User: The target is a nucleoid-associated protein, and the binder is a 63-residue minibinder.

Target: MFGDKLKAMQAIGSLMKNKEQLSEAGERIKAKIEAMRVEGEAGGGACRAVVNGKMKLLDLTMDPALLAGMAVDEKTRDLATSLIKDAINDATEKAQRRVQEEISKEAEDLGLGDLGGQLGGFLS

Starting binder: SHMTRAEQIRTTKELIADKEKEIVDLKRKIKNGEGESPEALKSRLSQAIDAYFALKRILKRLQ

Computed backbone of the complex, before any changes:
């Protein structure tokens, strides 16, 4: 009877400690995702985008020749907007992979390697 | 703008051809003293040349 209560108390203590470790890992992942900077590009670097791990667009640059042409030429406008889209999508696709890698690293550090792969796939 | 890669290539080739023609026309105007001031024509020529090479780089990466 007493031994069963002690085992239950030890299991509860272990679950609470594991909950703290998972919560701390979650906060580290959140911080890494927010601080992450991932570059995408298109048209040989004519368009460049930077996103973070939350897929927020942080920076967008364009070749000055494309920018100038957008104002006066429909073909240049269509090309430039298409390449902007491609640069942003390149950045977000790379960022999604980088986020999965960070989640997998944290899971591995906690001894949860299989779960990290499952969480990365689920979140993607 | 929704463009396929083939459409991007075709449009870039068309823009390069347009800039080649513009460069020829500007060189002719400078030689003949036609139109705008020489300074304005030289500035436009420089910009057209920069655009031409930017488009060539874009085309190289699309192919």
């Amino acid at each position: 009877m007493f031994g069963d209560k002690l085992k239950a108390m030890q299991a509860i203590g272990s679950l609470m400690k594991n909950k703290e470790q998972l919560s701390e890992a979650g906060e580290r992942i959140k911080a890494k995702i927010e601080a992450m900077r991932v570059e995408g590009e298109a048209g040989g670097g004519a368009c460049r985008a930077v996103v973070n791990g939350k897929m927020k667009l942080l920076d967008l640059t364009m070749d000055p020749a494309l920018l100038a042409g957008m104002a006066v030429d429909e073909k240049t406008r269509d090309l430039a907007t298409s390449l902007i889209k491609d640069a942003i999508n390149d950045a977000t696709e790379k960022a999604q992979r980088r986020v999965q890698e960070e989640i997998s690293k944290e899971a591995e550090d906690l001894g949860l390697g299989d779960l990290g792969g499952q969480l990365g796939g689920f979140l993607s | 703008s929704h463009m396929t890669r083939a459409e991007q290539i075709r449009t870039t080739k068309e823009l390069i051809a347009d800039k080649e023609k513009e460069i020829v026309d500007l060189k002719r105007k400078i030689k003949n003293g036609e139109g705008e001031s020489p300074e304005a024509l030289k500035s436009r020529l420089s910009q057209a040349i920069d655009a031409y090479f930017a488009l060539k780089r874009i085309l190289k990466r699309l192919q």

Where do they meet?

Expert: The site is largely helical, including target K75, T76, L79, S82 and D86, with strand and loop residues such as E41, G43 and D63. All structures and binding changes here are computed predictions, not observations.

User: Binder Q8 touches target L79 and hydrogen-bonds to S82 and D86, while binder I58 rests on target G43, A46 and L83. Should Q8L with I58T bind worse than the start?

Expert: Yes, it is predicted to be far worse. No reliable bound arrangement emerges, and neither substitution can be blamed alone.

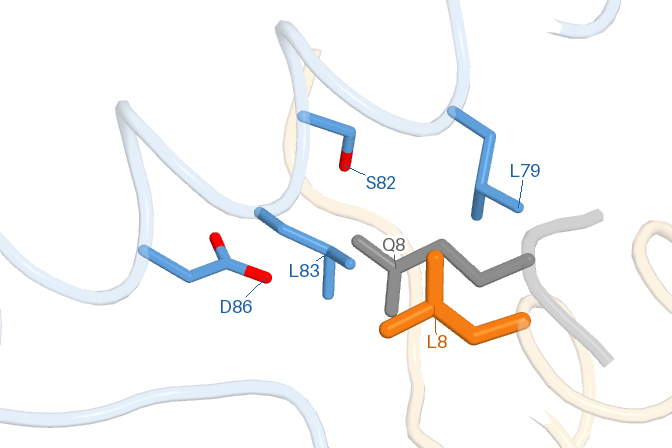
Q8L is shown with the old side chain gray, the new one orange, and target L79, S82, L83 and D86 blue. Here and below, any dashes link polar atoms that lie close in one sampled model; the text goes by what most predictions agree on, which may be fewer bonds.

User: Binder E14 forms a salt bridge with target K75. Does E14Q hold on more tightly?

Expert: Seemingly not; its predicted grip stays similar. Q14 only grazes K75, so this bridge appears dispensable, perhaps because binder D18 supplies another.

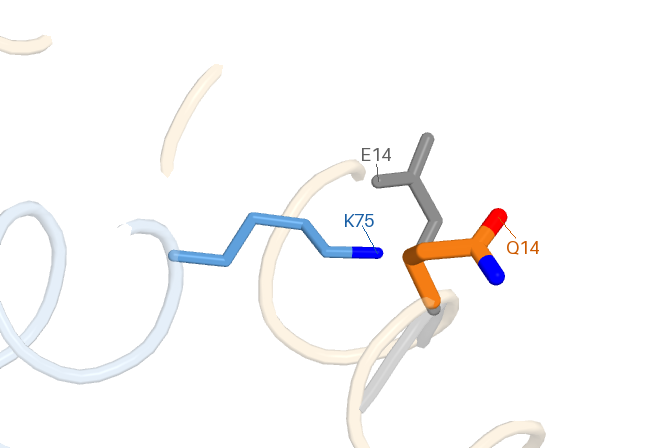
E14Q is shown with target K75.

User: Suppose Q8H alone replaces the glutamine contacting target L79, S82 and D86. Is that an upgrade?

Expert: No, a large predicted downgrade, with no dependable placement. Histidine probably cannot reproduce glutamine's hydrogen-bond geometry.

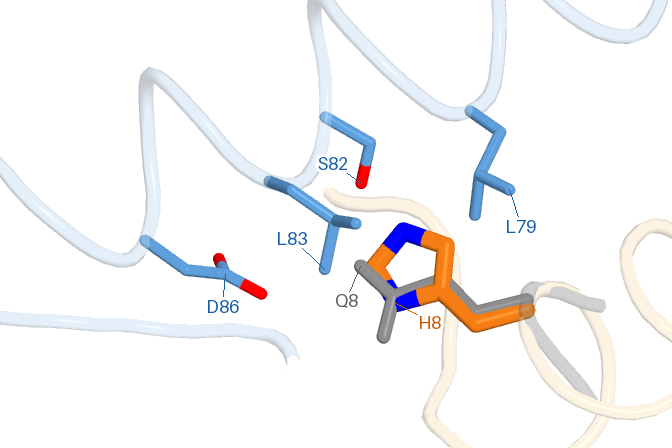
Q8H is overlaid on the earlier pose, beside target L79, S82, L83 and D86.

User: Binder H2 has no stable contact, and L55 brushes target L79. Is H2N with L55F going to bind worse?

Expert: No, it is predicted to bind better and becomes the current lead. F55 packs against target T76, N2 grazes target K85, and binder S1 gains a backbone hydrogen bond to target T81. The ring may fill space better, though either substitution could be responsible.

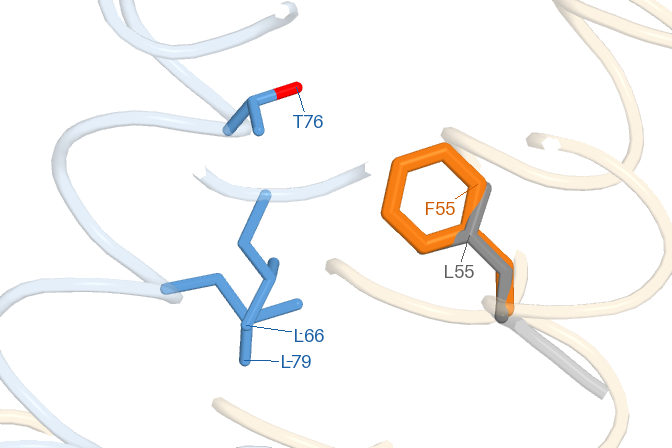
L55F is shown with target L66, T76 and L79.

User: Binder L15 lies against target K75. Can L15F out-bind the current lead?

Expert: No, it is predicted to fall short. F15 reaches target V72 and T76, and the binder's first three residues gain contacts, but binder D18 loses its bridge to K75. The bulky ring may shift helix 1.

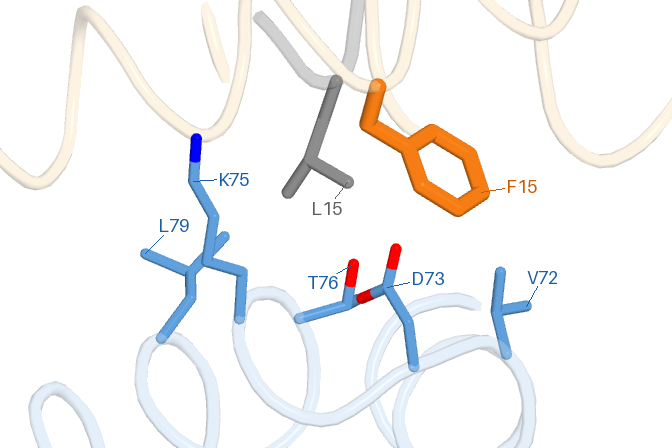
L15F is shown with target V72, K75 and T76.

User: Binder A51 just reaches target A65. In deciding what to keep, should we expect A51K to bind worse?

Expert: Yes, it is modelled as worse than the current lead. K51 finds no lasting partner, so it may bring a charge near the interface with nothing to compensate.

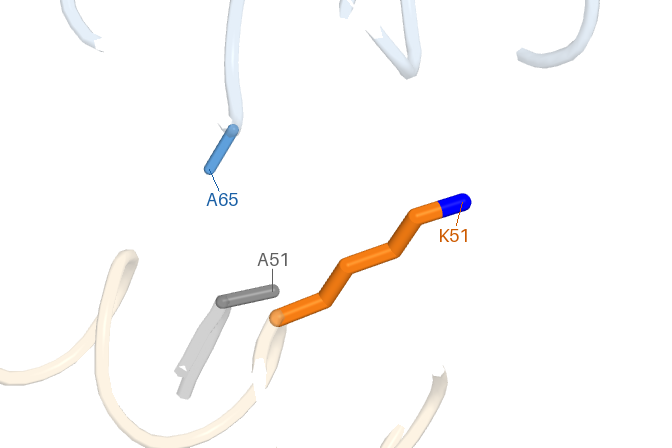
A51K is shown with target A65.

User: Does A51Q, at that same faint contact, hold on more tightly?

Expert: Seemingly yes, by prediction, and it becomes the current lead. Q51 settles against target A65, binder L15 and F55 gain packing with target L79, and binder I58 with target L83. A neutral amide plausibly offers reach without lysine's charge.

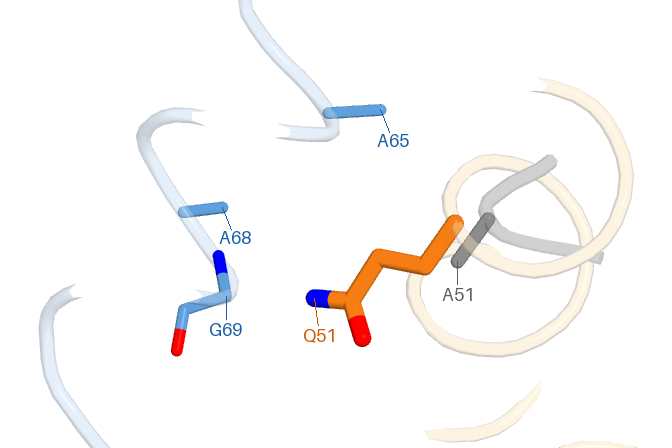
A51Q is shown with target A65, A68 and G69.

User: Binder E14 pairs with target K75, and L15 now contacts target K75, T76 and L79. Would E14Q with L15V be an upgrade?

Expert: No, a steep predicted downgrade. Q14 still rests on K75, but V15 only skims the target. Binder R57 loses its bridge to target D63, and binder I58 loses target G43 and L83. Since E14Q alone changes little earlier, the shorter valine is the likelier cause.

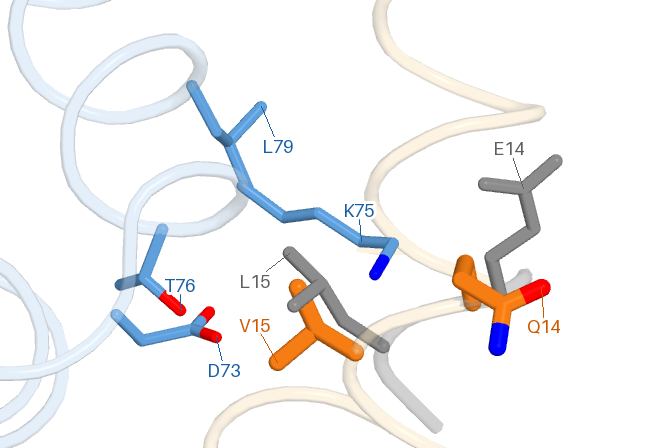
L15V and E14Q are shown with target D73, K75, T76 and L79.

User: Binder Q8 hydrogen-bonds to target S82 and D86, while binder R61 bridges to target E41 and lies over G43 and G44. Is Q8Y with R61Y going to bind worse?

Expert: Yes, worse in the prediction. Y8 still hydrogen-bonds to D86 and the S82 backbone, and Y61 covers both glycines. However, the E41 bridge disappears, as do binder S1's contacts with target D78 and T81. Either loss might contribute.

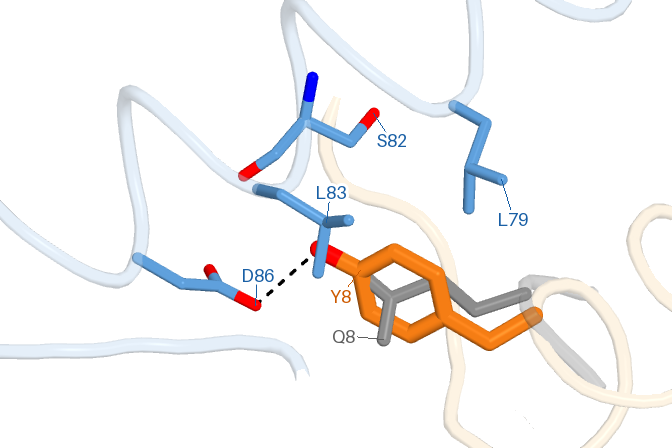
Q8Y is shown with target L79, S82, L83 and D86.

User: Binder A54 scarcely meets target D63 and A65. Can A54L out-bind the current lead?

Expert: Yes, it is predicted to, and it is carried forward. L54 packs against target D63, A65 and L66, probably filling space that alanine leaves open.

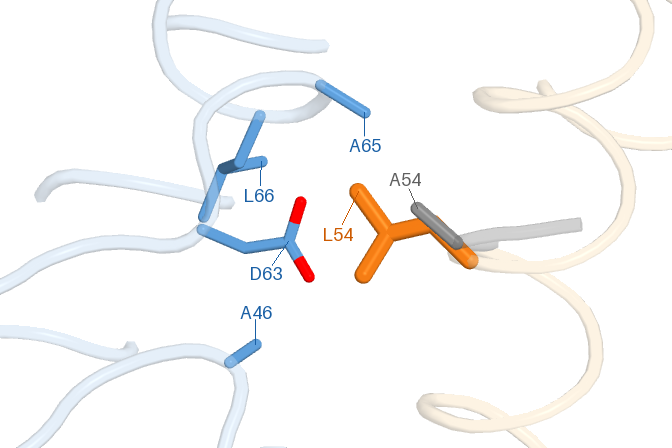
A54L is shown with target A46, D63, A65 and L66.

User: Binder F55 sits against target T76 and L79. Should F55S bind worse than the current lead?

Expert: Yes, its computed binding is far worse. S55 makes no persistent contact, suggesting that this patch needs a large nonpolar side chain.

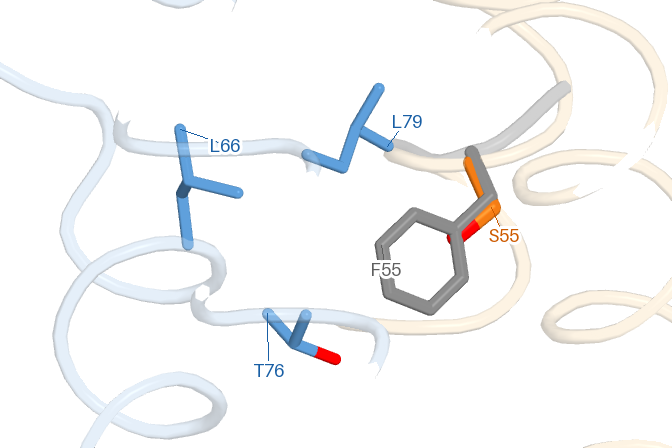
F55S is shown with target L66, T76 and L79.

User: Binder L15 rests on target K75. Does L15T hold on more tightly?

Expert: Seemingly not; its modelled grip loosens sharply. T15 merely brushes target T76. Despite added packing elsewhere, threonine is probably too short and polar to replace leucine along the lysine's carbon chain.

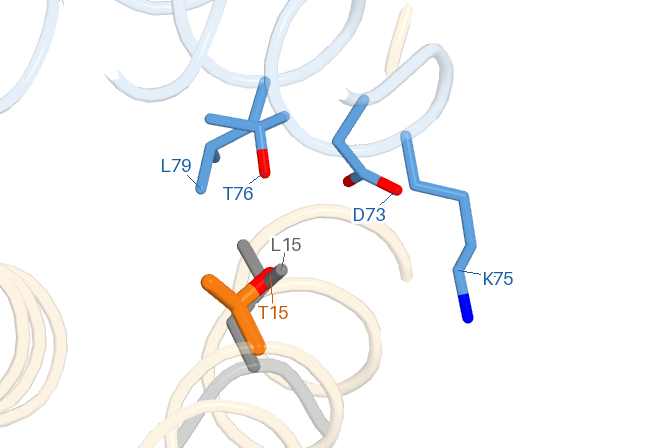
L15T is shown with target D73, K75, T76 and L79.

User: Binder S1, in the terminal loop, touches target D78 and S82 and makes backbone hydrogen bonds to T81 and K85. Would S1K be an upgrade?

Expert: No, the prediction is more of a wash. K1 adds a salt bridge to D78 and trades the K85 bond for one to S82. A bridge at a flexible chain end may be worth little.

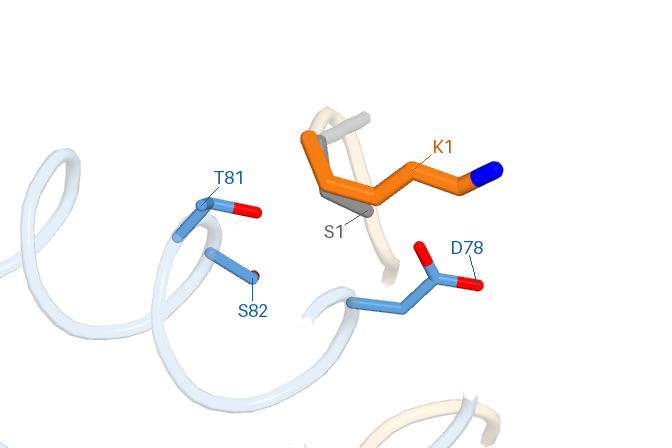
S1K is shown with target D78, T81 and S82.

User: Binder L15 contacts target K75, and binder I58 contacts target G43, A46, L79 and L83. Is L15E with I58R going to bind worse?

Expert: Yes, it is expected to. The binder sits differently, and neither new residue keeps a steady contact. Charges likely suit these packing positions poorly, though their effects cannot be separated.

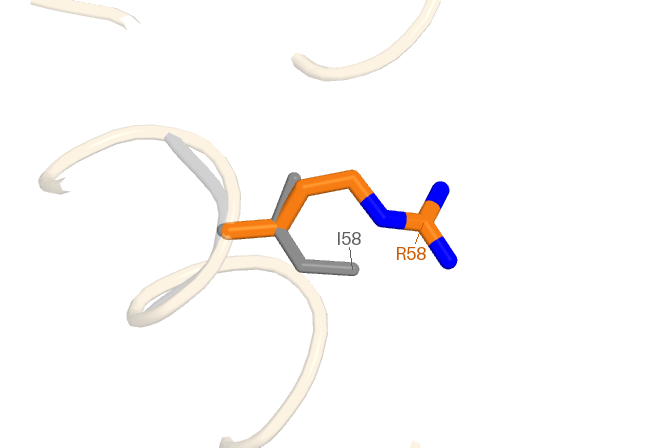
I58R is shown with the old binder overlaid on the new pose and no target residue near enough to draw.

User: Binder D18 bridges to target K75, while binder R57 bridges to target D63 and hydrogen-bonds to the G44 backbone. Can D18E with R57T out-bind the current lead?

Expert: No, it is a predicted tie. E18 keeps the bridge but approaches the like-charged target D73, while T57 only grazes target G43 and G44. New packing of binder L54 against target A46 may offset the losses.

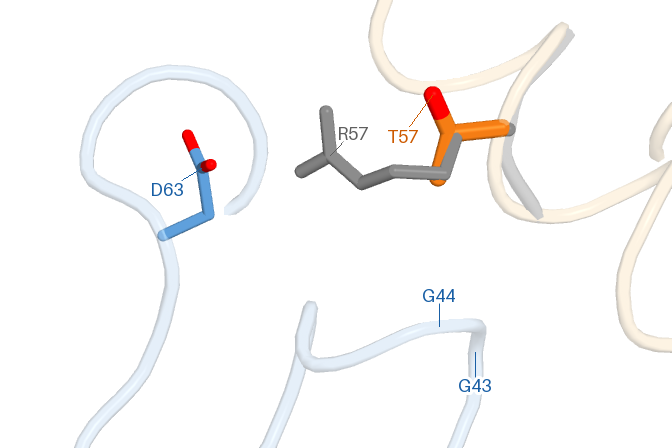
R57T is shown with target G43, G44 and D63.

User: Binder S1 contacts target D78, T81, S82 and K85, and binder D50 skims target A65. Should S1R with D50E bind worse?

Expert: No, predicted binding is about the same. R1 bridges to D78 as lysine does, and E50 still skims A65. Again, the terminal charge pair seems to add little.

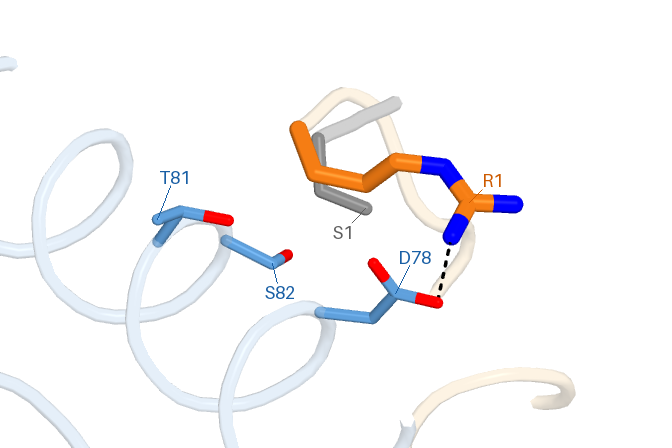
S1R is shown with target D78, T81 and S82.

User: Which variant is best overall?

Expert: The one carrying H2N, A51Q, A54L and L55F, which is predicted to bind far better than the start, with a confidently modelled interface.

Its sequence: SNMTRAEQIRTTKELIADKEKEIVDLKRKIKNGEGESPEALKSRLSQAIDQYFLFKRILKRLQ

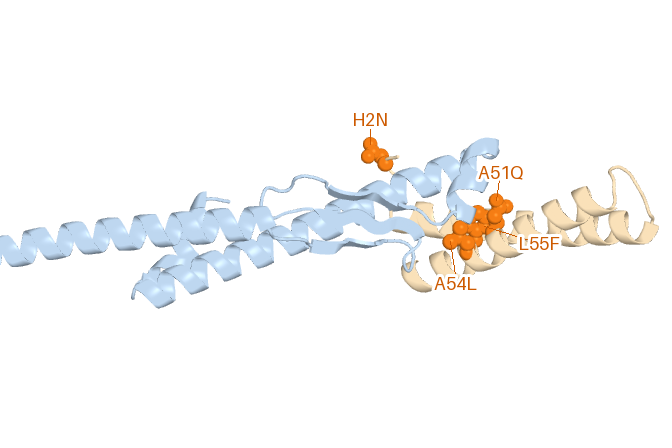
The final complex shows the target pale blue, the binder pale orange, and the H2N, A51Q, A54L and L55F side chains as orange spheres.

User: What does this target want from a binder?

Expert: The predictions favor nonpolar packing from binder helix 2: L54 against target A65 and L66, F55 against target T76 and L79, and I58 against target A46, L79 and L83. Beside these, neutral Q51 suits target A65. On helix 1, they favor Q8 hydrogen-bonding to target S82 and D86, and L15 lying along target K75.

Salt bridges from binder positions 1, 14 and 57 appear less important, while the value of binder R61's bridge remains unresolved. The predictions argue against histidine at binder position 8, shorter or bulkier residues at 15, lysine at 51 and a small polar residue at 55. Polar or charged residues at 58 also look risky, although that evidence comes only from paired substitutions.